Q: What are the two sequences?

A: The target is a ProQ/FinO family protein from Arsenophonus, possibly a single domain: LESPKPLKVGIGKDIRKMIAEKGLDIPNSQISTGLMAYTQTEAYQKSLVEFSSRFNLDGLVDGEVTDKQRERAKKKLDELQASK

The starting design is a 93-residue minibinder: SGDALFANVTFDFDNEDDEEMQRRYEALFVASARSDNPSYSEARARRLYRLELRIARRPARAAAASSGSGGSISLLEFLLPMSSEVEAEIRRQ

Predicted structure:
């Protein structure tokens, strides 16, 4: 089993393109709401702390997790774990 | 159409201020819903937004995100059931 990896900045456009190419009927608003929820999961936030790179939909490196972004994720993880 | 409002907008929720981004996203969602459904009041559009957000944030979906194989497969598996769940909840109302 694998945890999520950090996503490319701007991945939403790529997701909409992939959804259209697969002929799936998912409204763009639901793609965005789902992406927001996905990135707010504890597992995804842990990936921002763990990885230095971001990955596109093909699993290839495409961008980086900056120190600012990593520190923000650590704070968010502390908040999520403290509320347990 | 309302869906066109999302065509050139990318929300990088892990890259910007969460509160400001969420306010902008909610506003865009409401505008889109009212464009697609002109009879919707702002209040009704906000209720739809909250419904979709509640469905997207269900604990079972968080577990699915953790158990995915990574990459696009994991994200797609997260997104695919959301549409049918929203439709089912609307029918219950």
């Amino acid at each position: 089993l694998e945890s999520p990896k950090p996503l490319k900045v701007g991945i939403g456009k790529d997701i909409r393109k992939m959804i259209a190419e697969k002929g799936l009927d998912i409204p763009n608003s639901q793609i965005s709401t789902g992406l927001m929820a996905y990135t707010q999961t504890e597992a995804y936030q842990k990936s921002l702390v763990e990885f230095s790179s971001r990955f596109n939909l093909d699993g290839l490196v495409d961008g980086e997790v900056t120190d600012k972004q990593r520190e923000r994720a650590k704070k968010k993880l502390d908040e999520l774990q403290a509320s347990k | 159409s309302g869906d066109a409002l999302f065509a050139n907008v990318t929300f990088d929720f892990d890259n910007e201020d969460d509160e400001e981004m969420q306010r902008r996203y909610e506003a865009l969602f409401v505008a889109s819903a009212r464009s697609d459904n002109p009879s919707y009041s702002e209040a009704r559009a906000r209720r739809l937004y909250r419904l979709e957000l509640r469905i997207a944030r269900r604990p079972a979906r968080a577990a699915a995100a953790s158990s995915g194989s990574g990459g696009s497969i994991s994200l797609l598996e997260f997104l695919l059931p959301m549409s049918s769940e929203v439709e089912a909840e609307i029918r219950r109302q």

Q: Where does it sit?

A: Along the target's helical stretch from Asn28 to Gln40, reaching a greasy patch around Met18 and Leu24 and the basic Arg54, Arg72 and Lys76. All structures and binding outcomes here are computed, not measured.

Q: With binder edits alanine 56 to glutamate and valine 86 to alanine, does it hold on as well?

A: No, it is predicted to hold less well, with no reliable pose. Ala56 lies near target Thr33 and Ala37, where a charge may fit poorly, and Val86 rests on target Gln30. Either edit could be responsible.

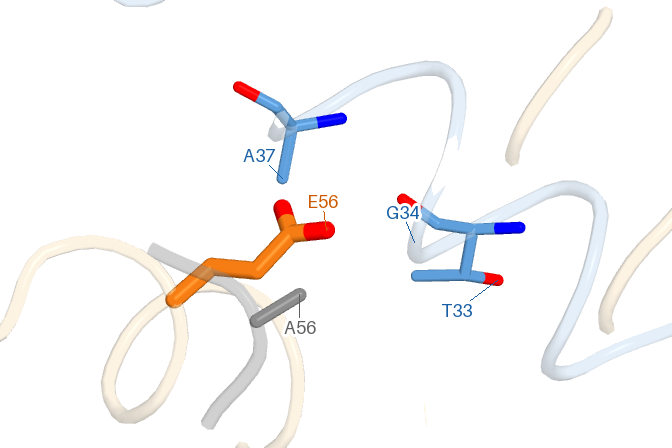
Alanine 56 to glutamate, overlaid on the earlier pose near Thr33 and Ala37, with the old side chain gray, the new orange and target residues blue. Only one of the repeated predictions is pictured each time, with dashes for its possible hydrogen bonds; some don't hold up in repeat predictions, and the text doesn't count them.

Q: How do asparagine 8 to leucine and tyrosine 25 to arginine rate for affinity?

A: Strongly negative, by prediction, and the pose is uncertain. Asn8 only grazes the target, but Tyr25 hydrogen-bonds to target Ser29 and Thr33 and lies against Met36. A flexible, charged arginine may replace that ring poorly.

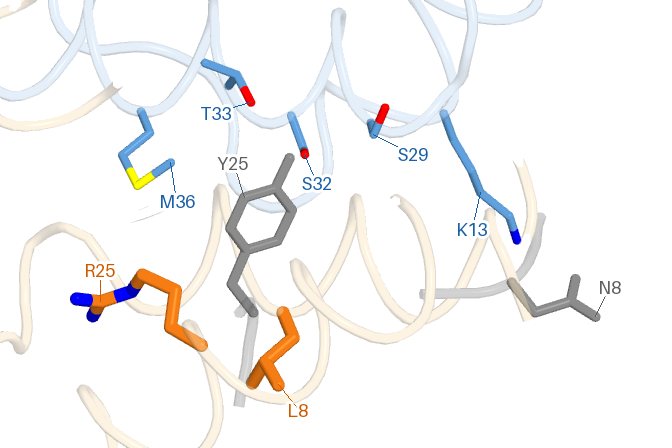
Tyrosine 25 to arginine and asparagine 8 to leucine, with target Lys13, Ser29, Thr33 and Met36.

Q: Would aspartate 3 to asparagine, aspartate 14 to histidine and glutamate 16 to methionine improve our hit?

A: No, a large predicted setback, with no dependable pose. Three acids go at once. Asp14 may matter most, since it pairs with target Arg54 and hydrogen-bonds to Tyr44.

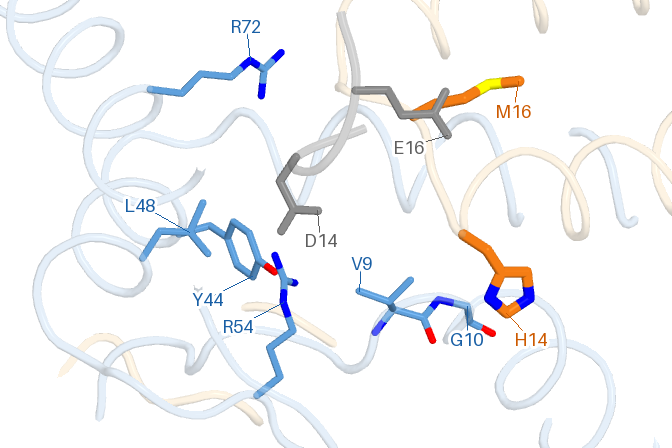
Aspartate 14 to histidine and glutamate 16 to methionine, overlaid on the earlier pose near target Tyr44, Arg54 and Arg72.

Q: Does the grip hold with tyrosine 25 to histidine and serine 35 to valine?

A: Yes, it is predicted to improve, and this becomes the running best. The smaller ring trades tyrosine's hydrogen bonds for one to target Ser32 and still lies against Thr33. Val35 makes no lasting contact, though an indirect contribution is possible.

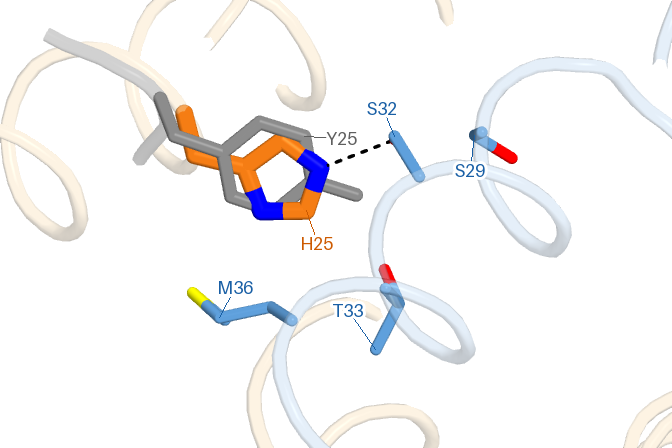
Tyrosine 25 to histidine, beside target Ser29, Ser32, Thr33 and Met36.

Q: How do phenylalanine 13 to leucine, glutamate 16 to valine and leucine 76 to tyrosine rate?

A: Strongly negative in the prediction, with no trustworthy pose. Phe13 covers target Leu35, Met36 and Thr39, and Leu76 meets target Met18 and Lys22. Resizing either could spoil the fit.

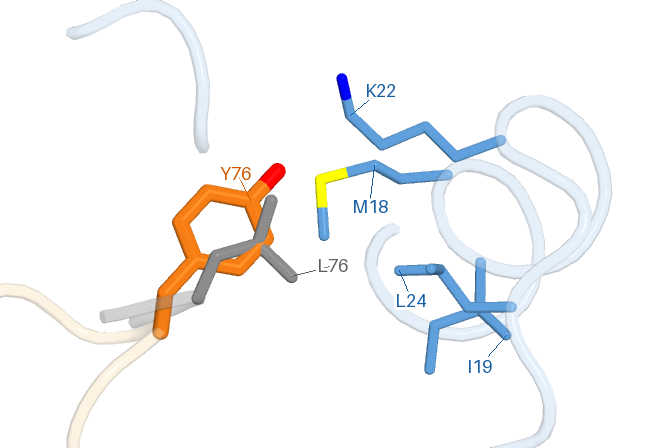
Leucine 76 to tyrosine, near target Met18, Ile19, Lys22 and Leu24.

Q: Would leucine 80 to methionine improve on the running best?

A: No, it is a predicted lateral change. Leu80 rests on target Leu24, while methionine only brushes Ile26 and Gln30, so that contact seems dispensable.

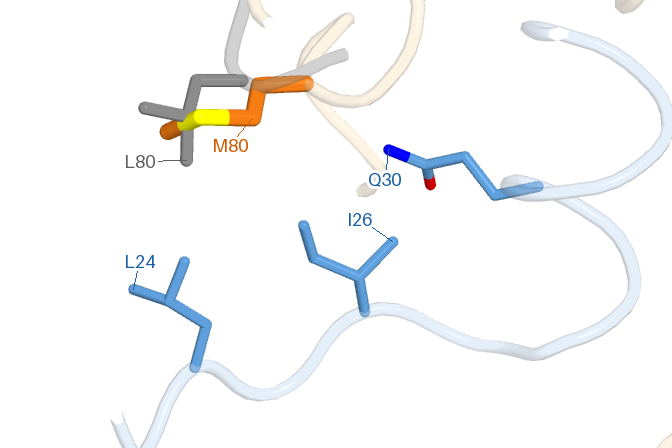
Leucine 80 to methionine, near target Leu24, Ile26 and Gln30.

Q: With aspartate 18 to asparagine and histidine 25 to tryptophan, does it hold as well?

A: No, far less well in the model. Neutral Asn18 loses the salt bridges to target Arg72 and Lys76. Trp25 reaches target Leu35 and Met36 but drops the Ser32 hydrogen bond. Both losses could count.

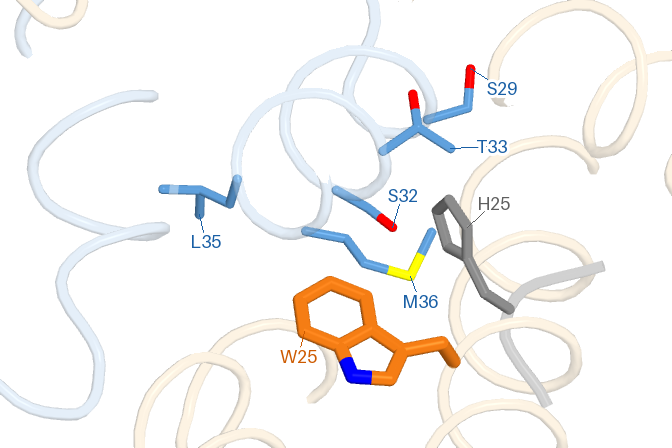
Histidine 25 to tryptophan, beside target Ser32, Leu35 and Met36.

Q: How would you rate leucine 76 to methionine with valine 86 to proline?

A: Negative for predicted affinity. Met76 keeps target Met18 but loses Lys22, Pro86 leaves target Gln30, and the binder shifts. Proline may also distort its helix.

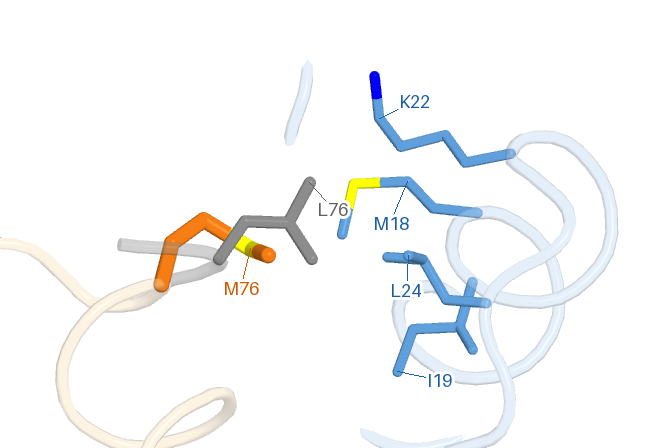
Leucine 76 to methionine, near target Met18 and Lys22.

Q: Should we swap in phenylalanine 29 to glycine and leucine 76 to tyrosine?

A: No, the prediction is a large setback with no settled pose. Glycine removes the ring against target Ser29 and may loosen the helix. Tyr76 is suspect again, but is never tested alone.

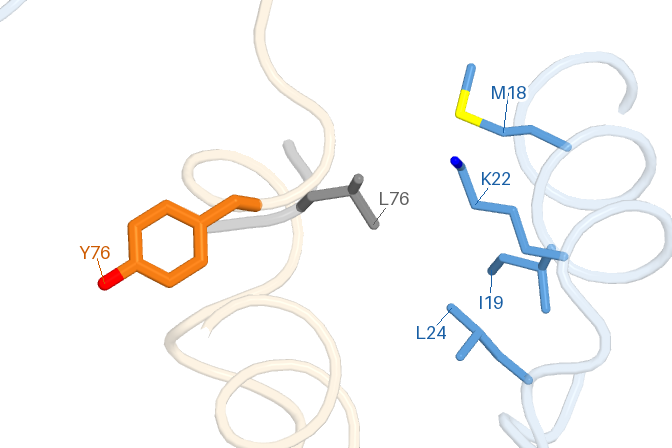
Leucine 76 to tyrosine, with target Met18, Lys22 and Leu24.

Q: Does it hold with glycine 68 to aspartate, serine 69 to isoleucine and phenylalanine 78 to isoleucine?

A: Yes, about as well by prediction, so the running best stays. The edited loop leaves target Glu2, and Ile78 keeps only Tyr38 of its target partners. Binder Ala60 now meets target Ala37 and Tyr38, perhaps compensating.

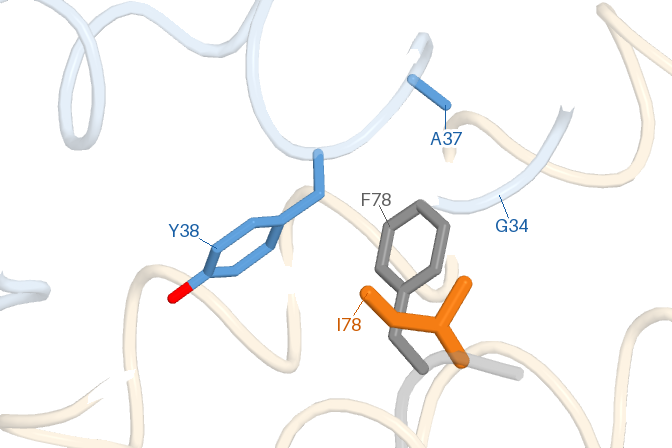
Phenylalanine 78 to isoleucine, beside target Gly34, Ala37 and Tyr38.

Q: What is the rating for alanine 62 to phenylalanine with leucine 80 to alanine?

A: Most likely null for predicted affinity. Phe62 gains packing on target Ala37 and Thr41, while Ala80 loses target Leu24. These may cancel, or both matter little.

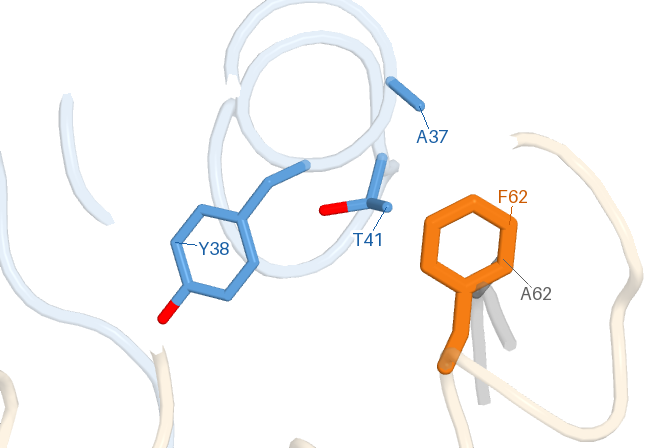
Alanine 62 to phenylalanine, near target Ala37, Tyr38 and Thr41.

Q: Would arginine 57 to asparagine and leucine 79 to valine improve our hit?

A: No, the modelled change is lateral. The shorter Asn57 loses the hydrogen bond to target Gln40. Val79 keeps target Gly34 and adds Ile31 and a backbone hydrogen bond to Gln30, possibly offsetting that.

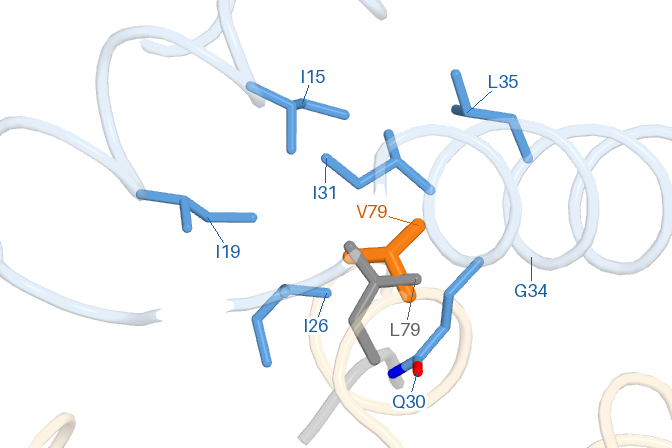
Leucine 79 to valine, near target Gln30, Ile31 and Gly34.

Q: Does the hold survive alanine 56 to proline and valine 86 to isoleucine?

A: It is predicted to weaken. Ile86 still meets target Gln30, but Pro56 leaves target Thr33 and the pose moves. A proline disrupting its helix is a plausible cause.

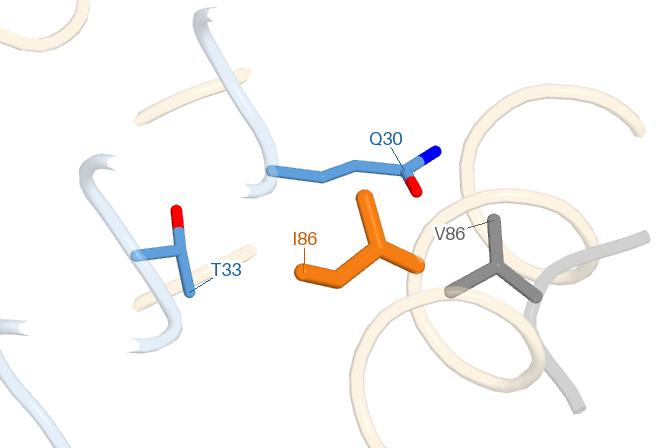
Valine 86 to isoleucine, beside target Gln30 and Thr33.

Q: How does aspartate 12 to glutamate rate?

A: Positive for predicted affinity, and it joins the running best. Asp12 has no stable contact at this step, while the longer glutamate just reaches target Val9 and Gly10. Binder Leu80 also gains target Ile26. Such small changes hardly explain the gain.

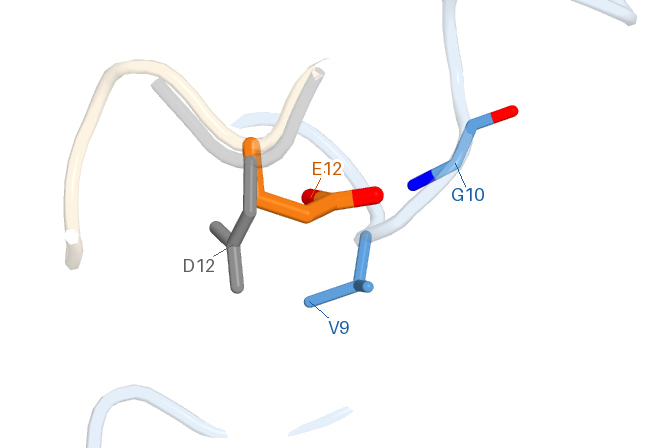
Aspartate 12 to glutamate, near target Val9 and Gly10.

Q: Would arginine 57 to phenylalanine, serine 66 to phenylalanine and serine 67 to methionine be an improvement?

A: No, a large computed setback. Phe57 packs against target Ala37 and Gln40 without arginine's hydrogen bond, Met67 meets target Tyr38, and Phe66 finds no partner. The Asn57 variant tolerates losing that bond, so added bulk is a likelier cause. Binder Phe6, Asp14 and Phe29 also lose contacts.

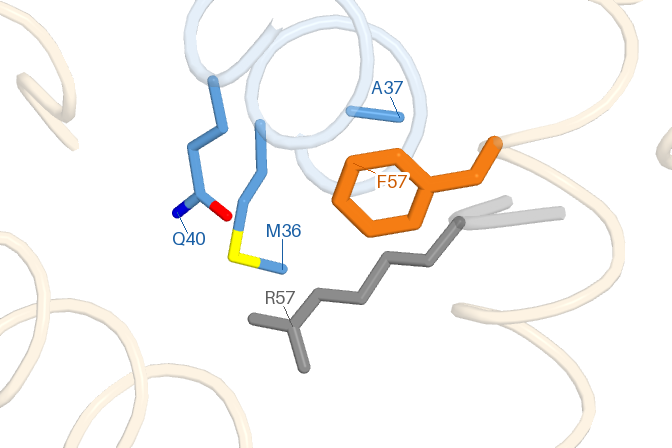
Arginine 57 to phenylalanine, beside target Met36, Ala37 and Gln40.

Q: Does it hold with histidine 25 to methionine, glutamate 52 to asparagine and serine 83 to proline?

A: No, the predicted hold is far weaker, with no clear pose. The original side chains hydrogen-bond to target Ser32, Thr33 and Gln30 respectively, so this step may undo several polar links along one helix.

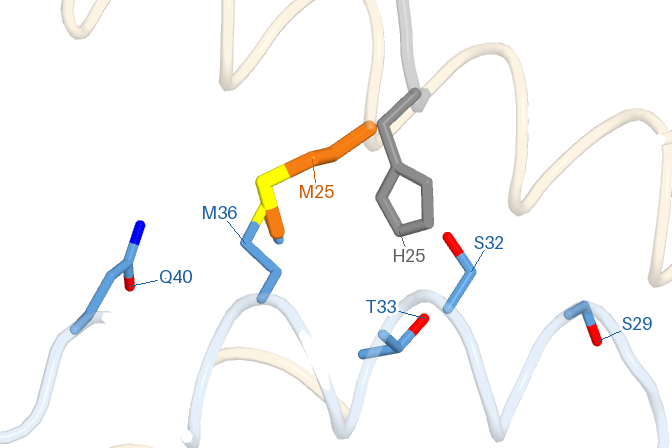
Histidine 25 to methionine, overlaid on the earlier pose near target Ser32 and Thr33.

Q: How do alanine 64 to valine, serine 72 to alanine and methionine 82 to phenylalanine rate?

A: Positive in the prediction, and all are carried forward. Phe82 spreads over target Thr33 as well as Gln30 and Gly34, where glycine's missing side chain may leave room for a ring. Ala72 loses target Met18 but forms a backbone hydrogen bond with Leu57. Val64 makes no lasting contact. No edit can take sole credit.

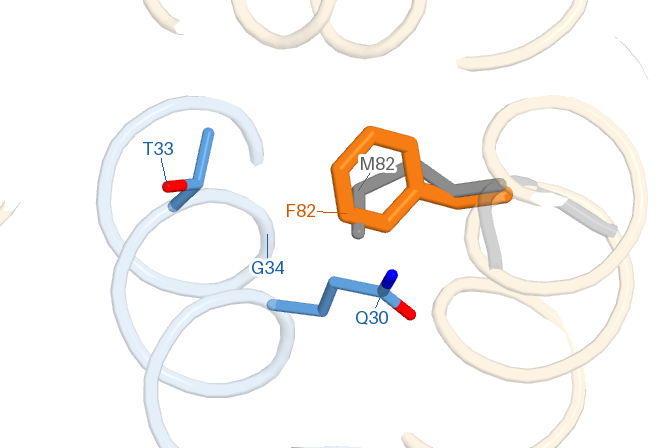
Methionine 82 to phenylalanine, beside target Gln30, Thr33 and Gly34.

Q: Which design is best overall?

A: That one, predicted to bind far better than the start, with a confident interface. It carries His25, Val35, Glu12, Val64, Ala72 and Phe82: SGDALFANVTFEFDNEDDEEMQRRHEALFVASARVDNPSYSEARARRLYRLELRIARRPARAAVASSGSGGAISLLEFLLPFSSEVEAEIRRQ

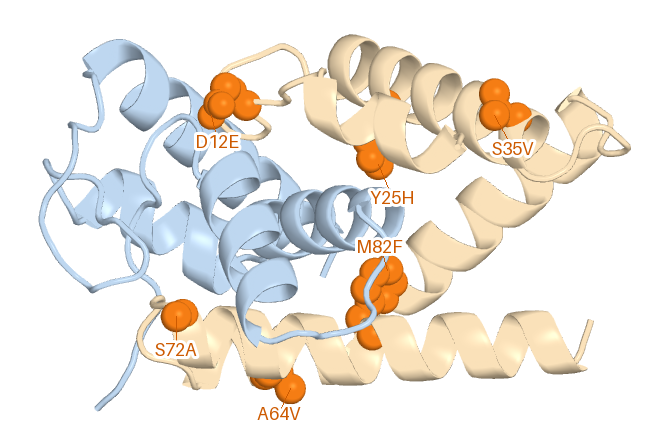
The final complex, target pale blue and binder pale orange, with side chains that differ from the start as orange spheres.

Q: What does this target want from a binder?

A: The predictions favor acids at binder positions 14 and 18, facing target Arg54, Arg72 and Lys76, and glutamate at 12. Along the target's central helix they favor a modest hydrogen-bonding ring at 25, phenylalanines at 13, 29 and 82, and small alanine at 56. Leucine at 76 suits the target's Met18 patch, and valine at 86 its Gln30. Binder positions 78 to 80 appear more tolerant.

They disfavor removing those acids, putting proline or glycine into contact helices, placing tyrosine at 76, and adding bulk at 57, 66 and 67 together. Most of these lessons come from combined edits, so each remains an inference.